# Side-chain swaps in a minibinder against a nucleotidyltransferase domain protein

The target was a polymerase beta nucleotidyltransferase domain-containing protein from the Microgenomates group.

Target sequence: MNINIDTKKLQDICETYDISYLGLFGSYAIGQEREDSDVDLLVDFNNTKSLLEKGRVLIELQNLFNREVDLVSRKNIKPSLKPFINNQLITLYGEK

Starting binder sequence: PNPELDFLERYLPFLEKQVERGEHKEVKKALDSKEMKEMFEKYKKSPRGKRIARRARELRKQL

Here is the predicted structure of the unmutated complex.
Amino acid sequence: MNINIDTKKLQDICETYDISYLGLFGSYAIGQEREDSDVDLLVDFNNTKSLLEKGRVLIELQNLFNREVDLVSRKNIKPSLKPFINNQLITLYGEK
Amino acid sequence: PNPELDFLERYLPFLEKQVERGEHKEVKKALDSKEMKEMFEKYKKSPRGKRIARRARELRKQL
Repeated sequence: MNINIDTKKLQDICETYDISYLGLFGSYAIGQEREDSDVDLLVDFNNTKSLLEKGRVLIELQNLFNREVDLVSRKNIKPSLKPFINNQLITLYGEK
Repeated sequence: PNPELDFLERYLPFLEKQVERGEHKEVKKALDSKEMKEMFEKYKKSPRGKRIARRARELRKQL
């Protein structure tokens, strides 16, 4: 994994926003990222969050990764992509 | 540097992606929120604010 991030700050974000799971997938997870690749993150929360709250999480994560982030809720993954994403997930926080 | 405009410029593309993912009701609720309306009004005369407002208007047409 070619991403170096502040794990303490990651933990603080996840605790602040009640994230139950955060996982890396896509090009960064399989080592095929390009200079302009988004960091693809799968997120679950312990409770319902407004889109405003999720947007704040996105921006916090973009600042942490210093890159564009695509933040995807597990429920919004297209069914056809689920097997591919599940096979490549790298856990950053919480349990699968 | 303007933190609120920086936020809005990143938040609008995020909302657009949620529409693509079927979250139309939640995106409408987000755009209609007091917080969002106040930010649009605050920056309605600035060039960045006008671009953000135009983007939001186009997004609302999809809802």

Every structure and binding outcome described here was computed, and none came from measurement.

(1) The first candidate carried H24G, in helix 2 of the binder, where His24 had no stable contact with the target. Predicted affinity increased, and this design became the template, the base for further swaps. Gly24 made no stable contact either, so the contacts did not explain the gain. Glycine may have allowed a more favorable backbone shape near the start of the helix.

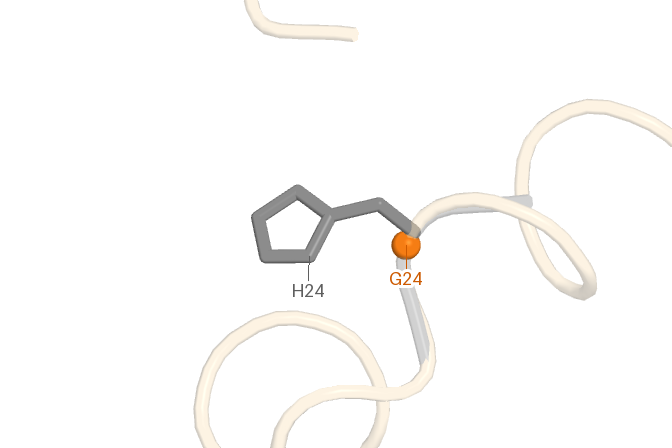
The H24G site, with no target residue near enough to draw; close-ups show the old side chain in gray, the new one in orange and any target residues in blue. Throughout, dashed lines are the polar contacts of just the one model drawn; only those that persist from model to model count as bonds in the text.

(2) In helix 1, R21V replaced an arginine that formed a salt bridge with the target's Asp70. This candidate scored below the template. Val21 had no lasting partner on the target, probably because a short, uncharged side chain could neither reach the carboxylate nor complement its charge.

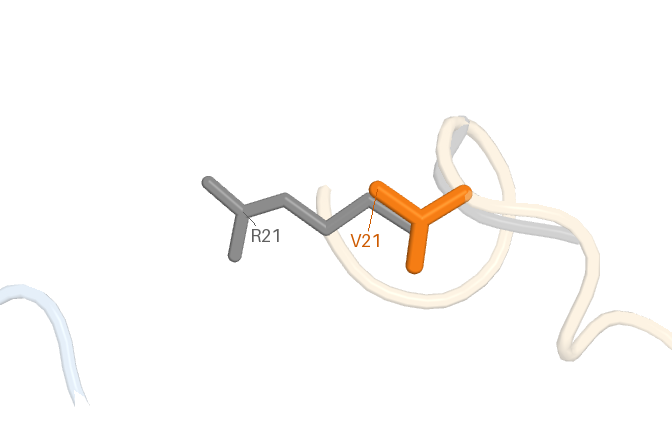
The R21V site, with the old binder laid onto the new pose and no target residue close enough to show.

(3) Ala30, in helix 2, rested against the target's Leu51, and A30Q put a longer, polar residue there. Predicted affinity decreased. Gln30 only grazed target Leu52, and the binder's Glu35 lost its packing against that same leucine. The amide seemed a poor fit for a nonpolar spot that had accommodated a methyl group.

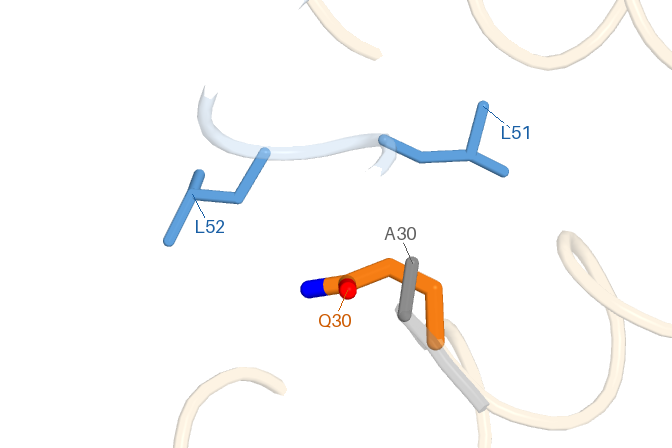
A30Q beside target residues Leu51 and Leu52.

(4) The swap E26G removed a helix 2 side chain that lay against target Leu51. The result scored far below the template. Gly26 hardly reached Leu51, while binder residues Ala30 and Glu35 lost their contacts with Leu51 and Leu52, respectively. Glycine offers little packing surface and favors flexibility, so it may have loosened this stretch of helix.

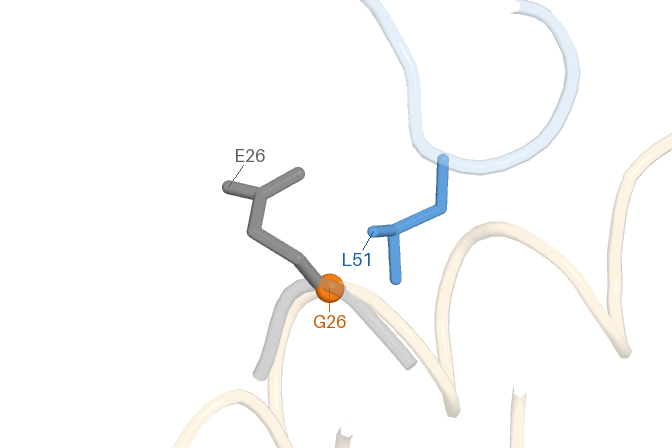
E26G with the target's Leu51.

(5) Tyr11, in helix 1, packed against target Leu51, Leu52 and Gly55 and made a hydrogen bond to the backbone of Leu52. Y11F deleted its hydroxyl. Predicted affinity increased, and the template now carried both H24G and Y11F. Phe11 kept all three packing partners without the hydrogen bond; elsewhere in the binder, Gln18 gained contact with Leu51 and Ala30 lost it. A plausible reading was that the hydrogen bond had not repaid the cost of burying a polar group in this greasy patch.

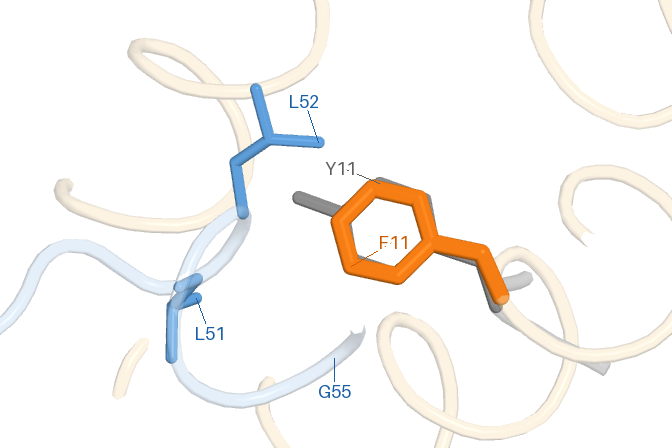
Y11F among target residues Leu51, Leu52 and Gly55.

(6) R48K exchanged one basic residue for another in helix 4, where Arg48 had no persistent contact with the target. Predicted affinity was essentially unchanged, and the swap was not kept. Lys48 likewise stayed out of the interface, which probably explained the indifference.

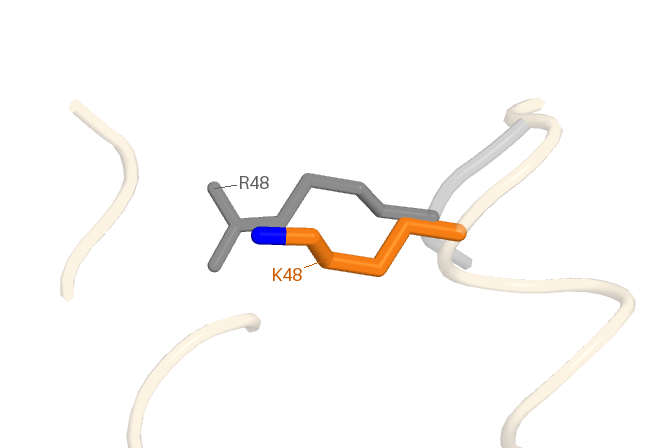
The R48K site, with no target residue within drawing range.

(7) Glu23, in helix 2, made a salt bridge with target Lys75 and a hydrogen bond to target Asn76. The candidate bearing E23V scored below the template. Val23 packed against Asn76 but could form neither polar interaction, suggesting that nonpolar contact was an inadequate substitute for the carboxylate.

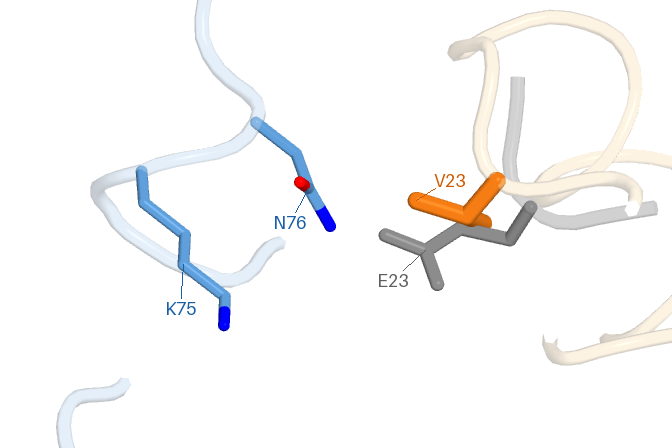
E23V near the target's Lys75 and Asn76.

(8) Q18L placed a leucine in helix 1, where Gln18 had leaned on target Leu51. Predicted affinity decreased sharply. Leu18 still touched Leu51, and the binder's Ala30 regained contact with it, but binder Phe14 lost its own Leu51 contact and Glu23 lost its salt bridge to target Lys75. The branched side chain may have rearranged the packing around Leu51 at its neighbors' expense, even though pairing two leucines looked chemically reasonable.

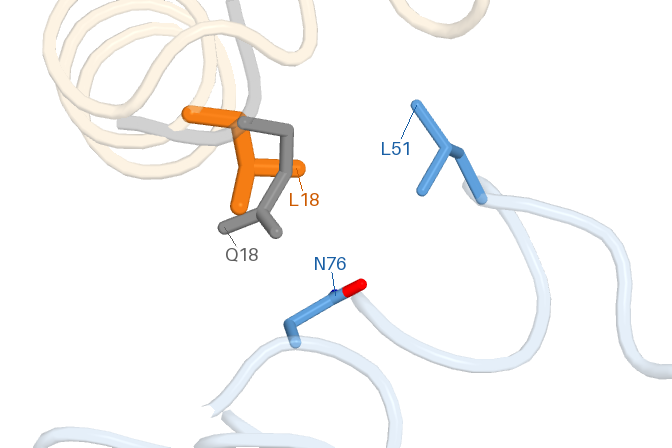
Q18L with target residues Leu51 and Asn76.

(9) The ring of Phe14, in helix 1, lay across target Leu51, Lys54, Gly55 and Leu58, and F14N replaced it with a small amide. This candidate scored far below the template. The binder could no longer be placed reliably on the target, so no new contacts could be assigned. Phe14 was probably an anchor, filling the space that Gly55, lacking a side chain, left on the target's helix.

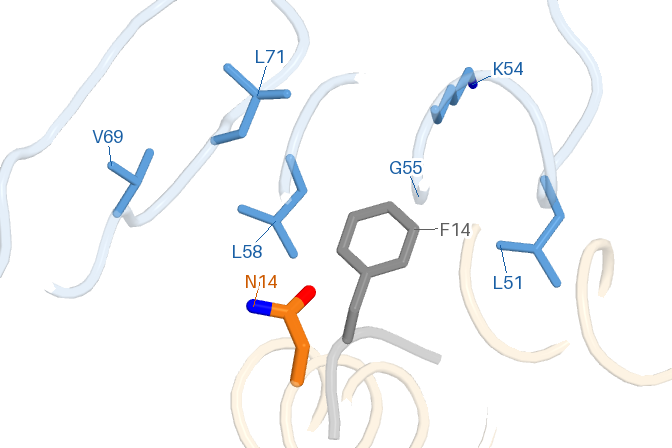
F14N with target residues Leu51, Lys54, Gly55, Leu58, Val69 and Leu71.

(10) K17A shortened a helix 1 lysine that, in the template, only brushed target Asp38 and Asp70. A large decrease in predicted affinity followed. Ala17 made no stable contact, and the salt bridge from binder Glu23 to target Lys75 disappeared. The lysine's faint contacts did not account for so large an effect. However, it had formed salt bridges with both aspartates in the starting design, and its charge may still have attracted them.

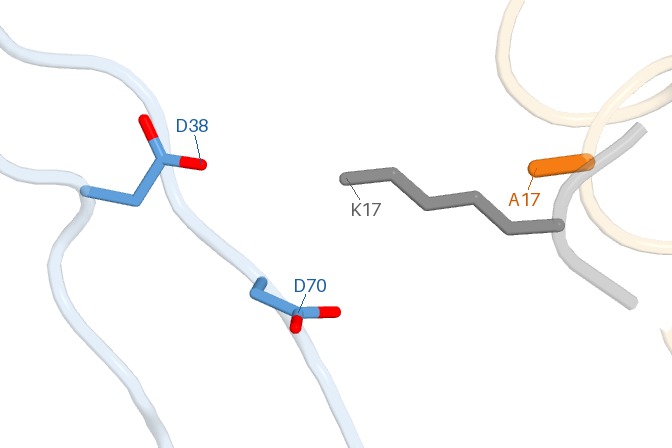
K17A near the target's Asp38 and Asp70.

(11) E23F put an aromatic ring in place of the helix 2 glutamate that paired with target Lys75 and Asn76. Predicted affinity decreased. Phe23 lay against Asn76 with neither polar bond, and the binder's Glu26 came away from target Leu51. As with valine, hydrophobic surface appeared ill suited to these polar partners, and extra bulk did not compensate.

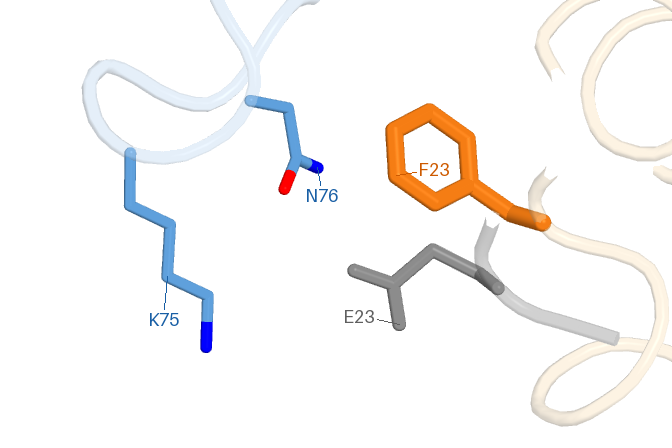
E23F beside target residues Lys75 and Asn76.

(12) In helix 3, Glu35 touched target Leu52 and formed a salt bridge with target Arg56. With E35L, the candidate scored about level with the template, which was retained. Leu35 preserved the Leu52 contact and gave up the salt bridge. That ion pair may have contributed little, as is common when water competes for charged groups.

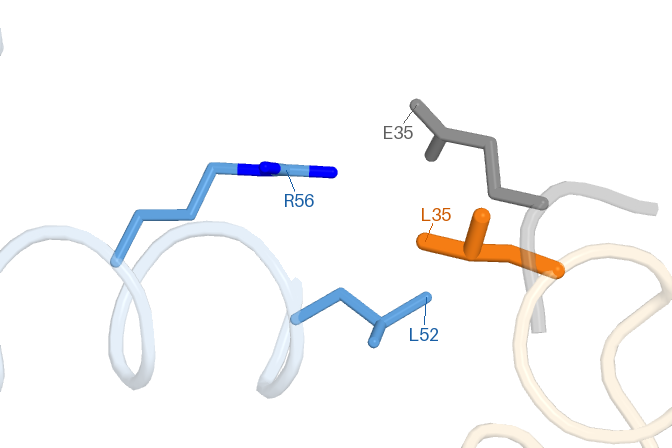
E35L with the target's Leu52 and Arg56.

(13) E23D shortened by one methylene the helix 2 side chain that engaged target Lys75 and Asn76. Predicted affinity held roughly steady, and the template kept glutamate. Asp23 retained the hydrogen bond to Asn76 but not the salt bridge to Lys75. Set beside valine and phenylalanine, this suggested that an acidic, hydrogen-bonding group mattered more than the direct ion pair.

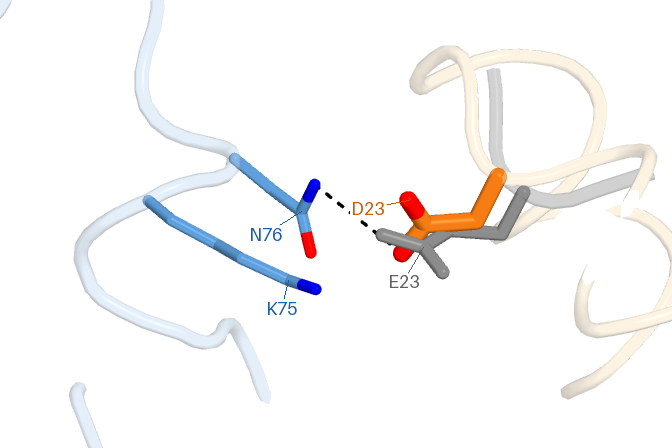
E23D alongside target Lys75 and Asn76.

(14) E26P introduced proline into helix 2, where Glu26 packed against target Leu51. The candidate scored below the template. Pro26 maintained that packing, but the binder's Glu23 lost its bonds to both Lys75 and Asn76 on the target. Proline and glycine are both poor helix formers, so the two swaps at this position may each have disturbed the local backbone, with proline's retained contact perhaps limiting the damage.

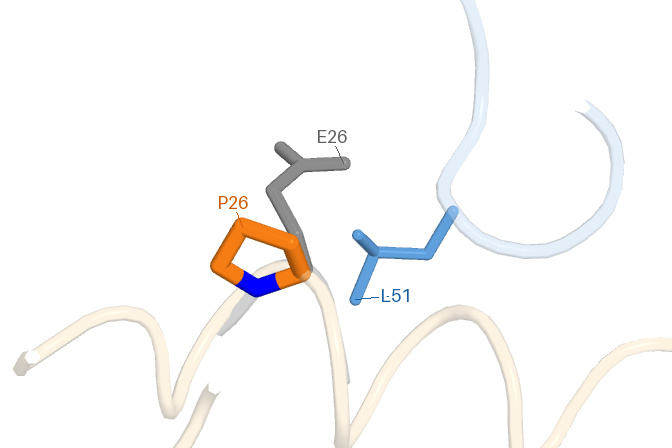
E26P next to target Leu51.

(15) With E23M, a flexible, nonpolar side chain replaced the helix 2 carboxylate that bonded to target Lys75 and Asn76. Predicted affinity decreased. Met23 engaged neither residue and made only glancing contact with target Leu51. Three hydrophobic residues of different shapes had now scored below glutamate, pointing to lost polarity as the likely common cause.

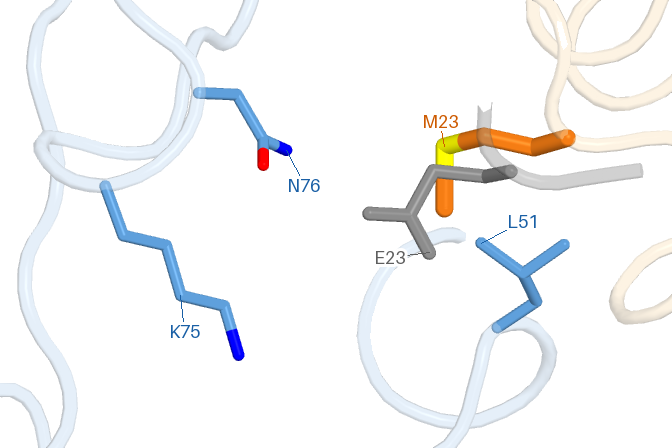
E23M with target residues Leu51, Lys75 and Asn76.

(16) R48Q removed the charge from Arg48, the helix 4 residue with no regular partner on the target. Candidate and template scored about the same, and the template stood. Gln48 also had no lasting contact. Together with the lysine swap, this implied that the position had little influence on the modelled interface.

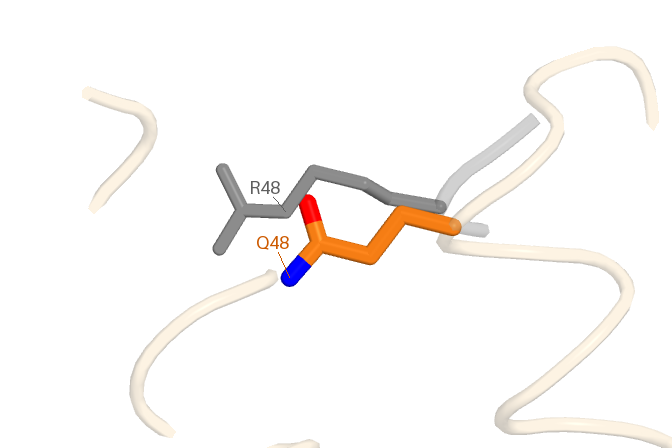
The R48Q site, where no target residue lies close enough to draw.

(17) R21S substituted a small polar residue for the helix 1 arginine that paired with target Asp70. Predicted affinity decreased. Ser21 formed no stable contact, and the binder's Glu23 lost its links to target Lys75 and Asn76. Since neither serine nor valine matched arginine, the position seemed to call for reach and positive charge, although these swaps did not separate the two.

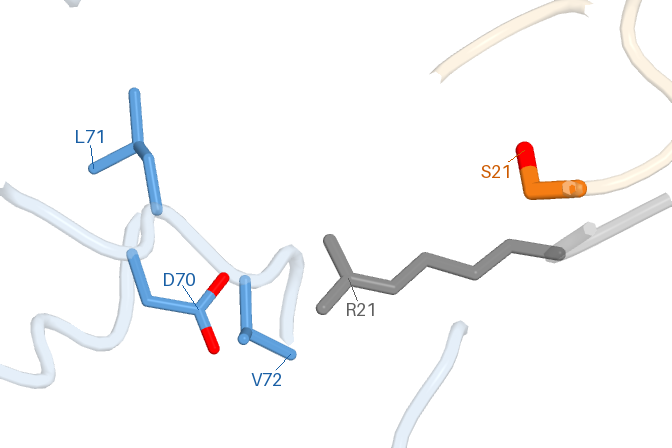
R21S with target residues Asp70, Leu71 and Val72.

(18) E35K reversed the charge of the helix 3 glutamate that contacted target Leu52 and bridged to target Arg56. There was no appreciable change in predicted affinity, and the swap was not adopted. Lys35 packed against Leu52 without a salt bridge. Acidic, nonpolar and basic residues thus scored alike, perhaps because each offered Leu52 a stretch of hydrocarbon.

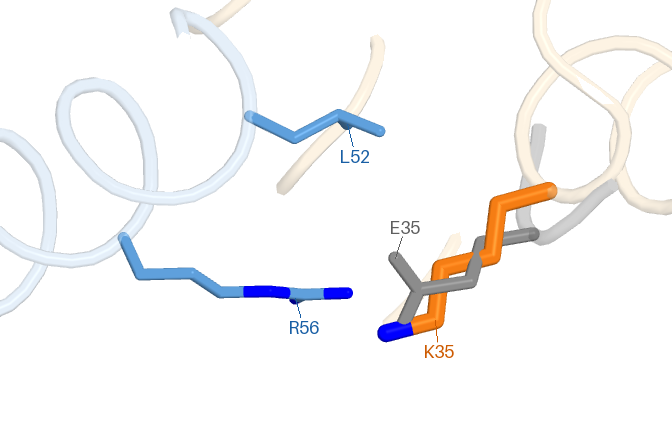
E35K beside the target's Leu52 and Arg56.

The best design overall was candidate 5, which combined H24G and Y11F. It scored far above the starting binder, and its interface was predicted with confidence.

Final binder sequence: PNPELDFLERFLPFLEKQVERGEGKEVKKALDSKEMKEMFEKYKKSPRGKRIARRARELRKQL

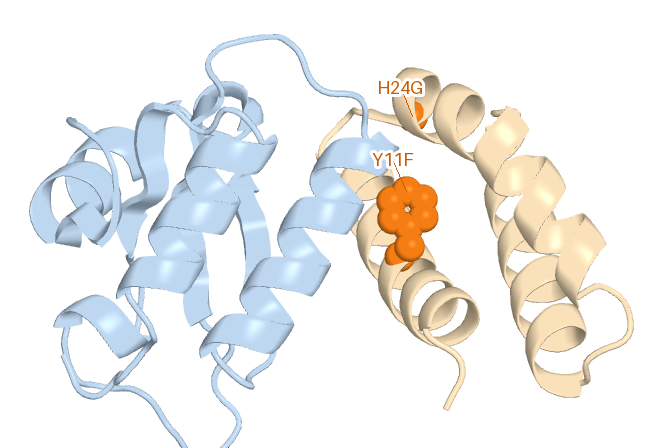
The whole final complex, with the target in pale blue, the binder in pale orange and the side chains that differ from the start as orange spheres.

The predictions favored a binder that covered the target's helical patch of Leu51, Leu52, Gly55, Leu58 and Ile59 with nonpolar surface. Binder residues Phe7, Phe11 and Phe14 supplied the rings, while Leu15, Gln18, Glu26 and Val27 surrounded target Leu51. Phenylalanine was preferred to tyrosine at binder position 11 and strongly preferred to asparagine at 14. The predictions also favored glutamine over leucine at 18, alanine over glutamine at 30, and glutamate over glycine or proline at 26. Glycine did help at 24, away from direct contact.

Around that patch, the predictions favored complementary polar groups: long, basic side chains at binder positions 17 and 21, near the target's aspartates, and an acidic residue at 23, able to hydrogen-bond to target Asn76. Binder Arg10 also hydrogen-bonded to target Asn63, but was never varied. Positions 35 and 48 tolerated every swap tried. The changes to avoid, by these predictions, were removing the ring at 14, trimming the basic residues at 17 and 21, making 23 hydrophobic, and disturbing the packing around the target's Leu51.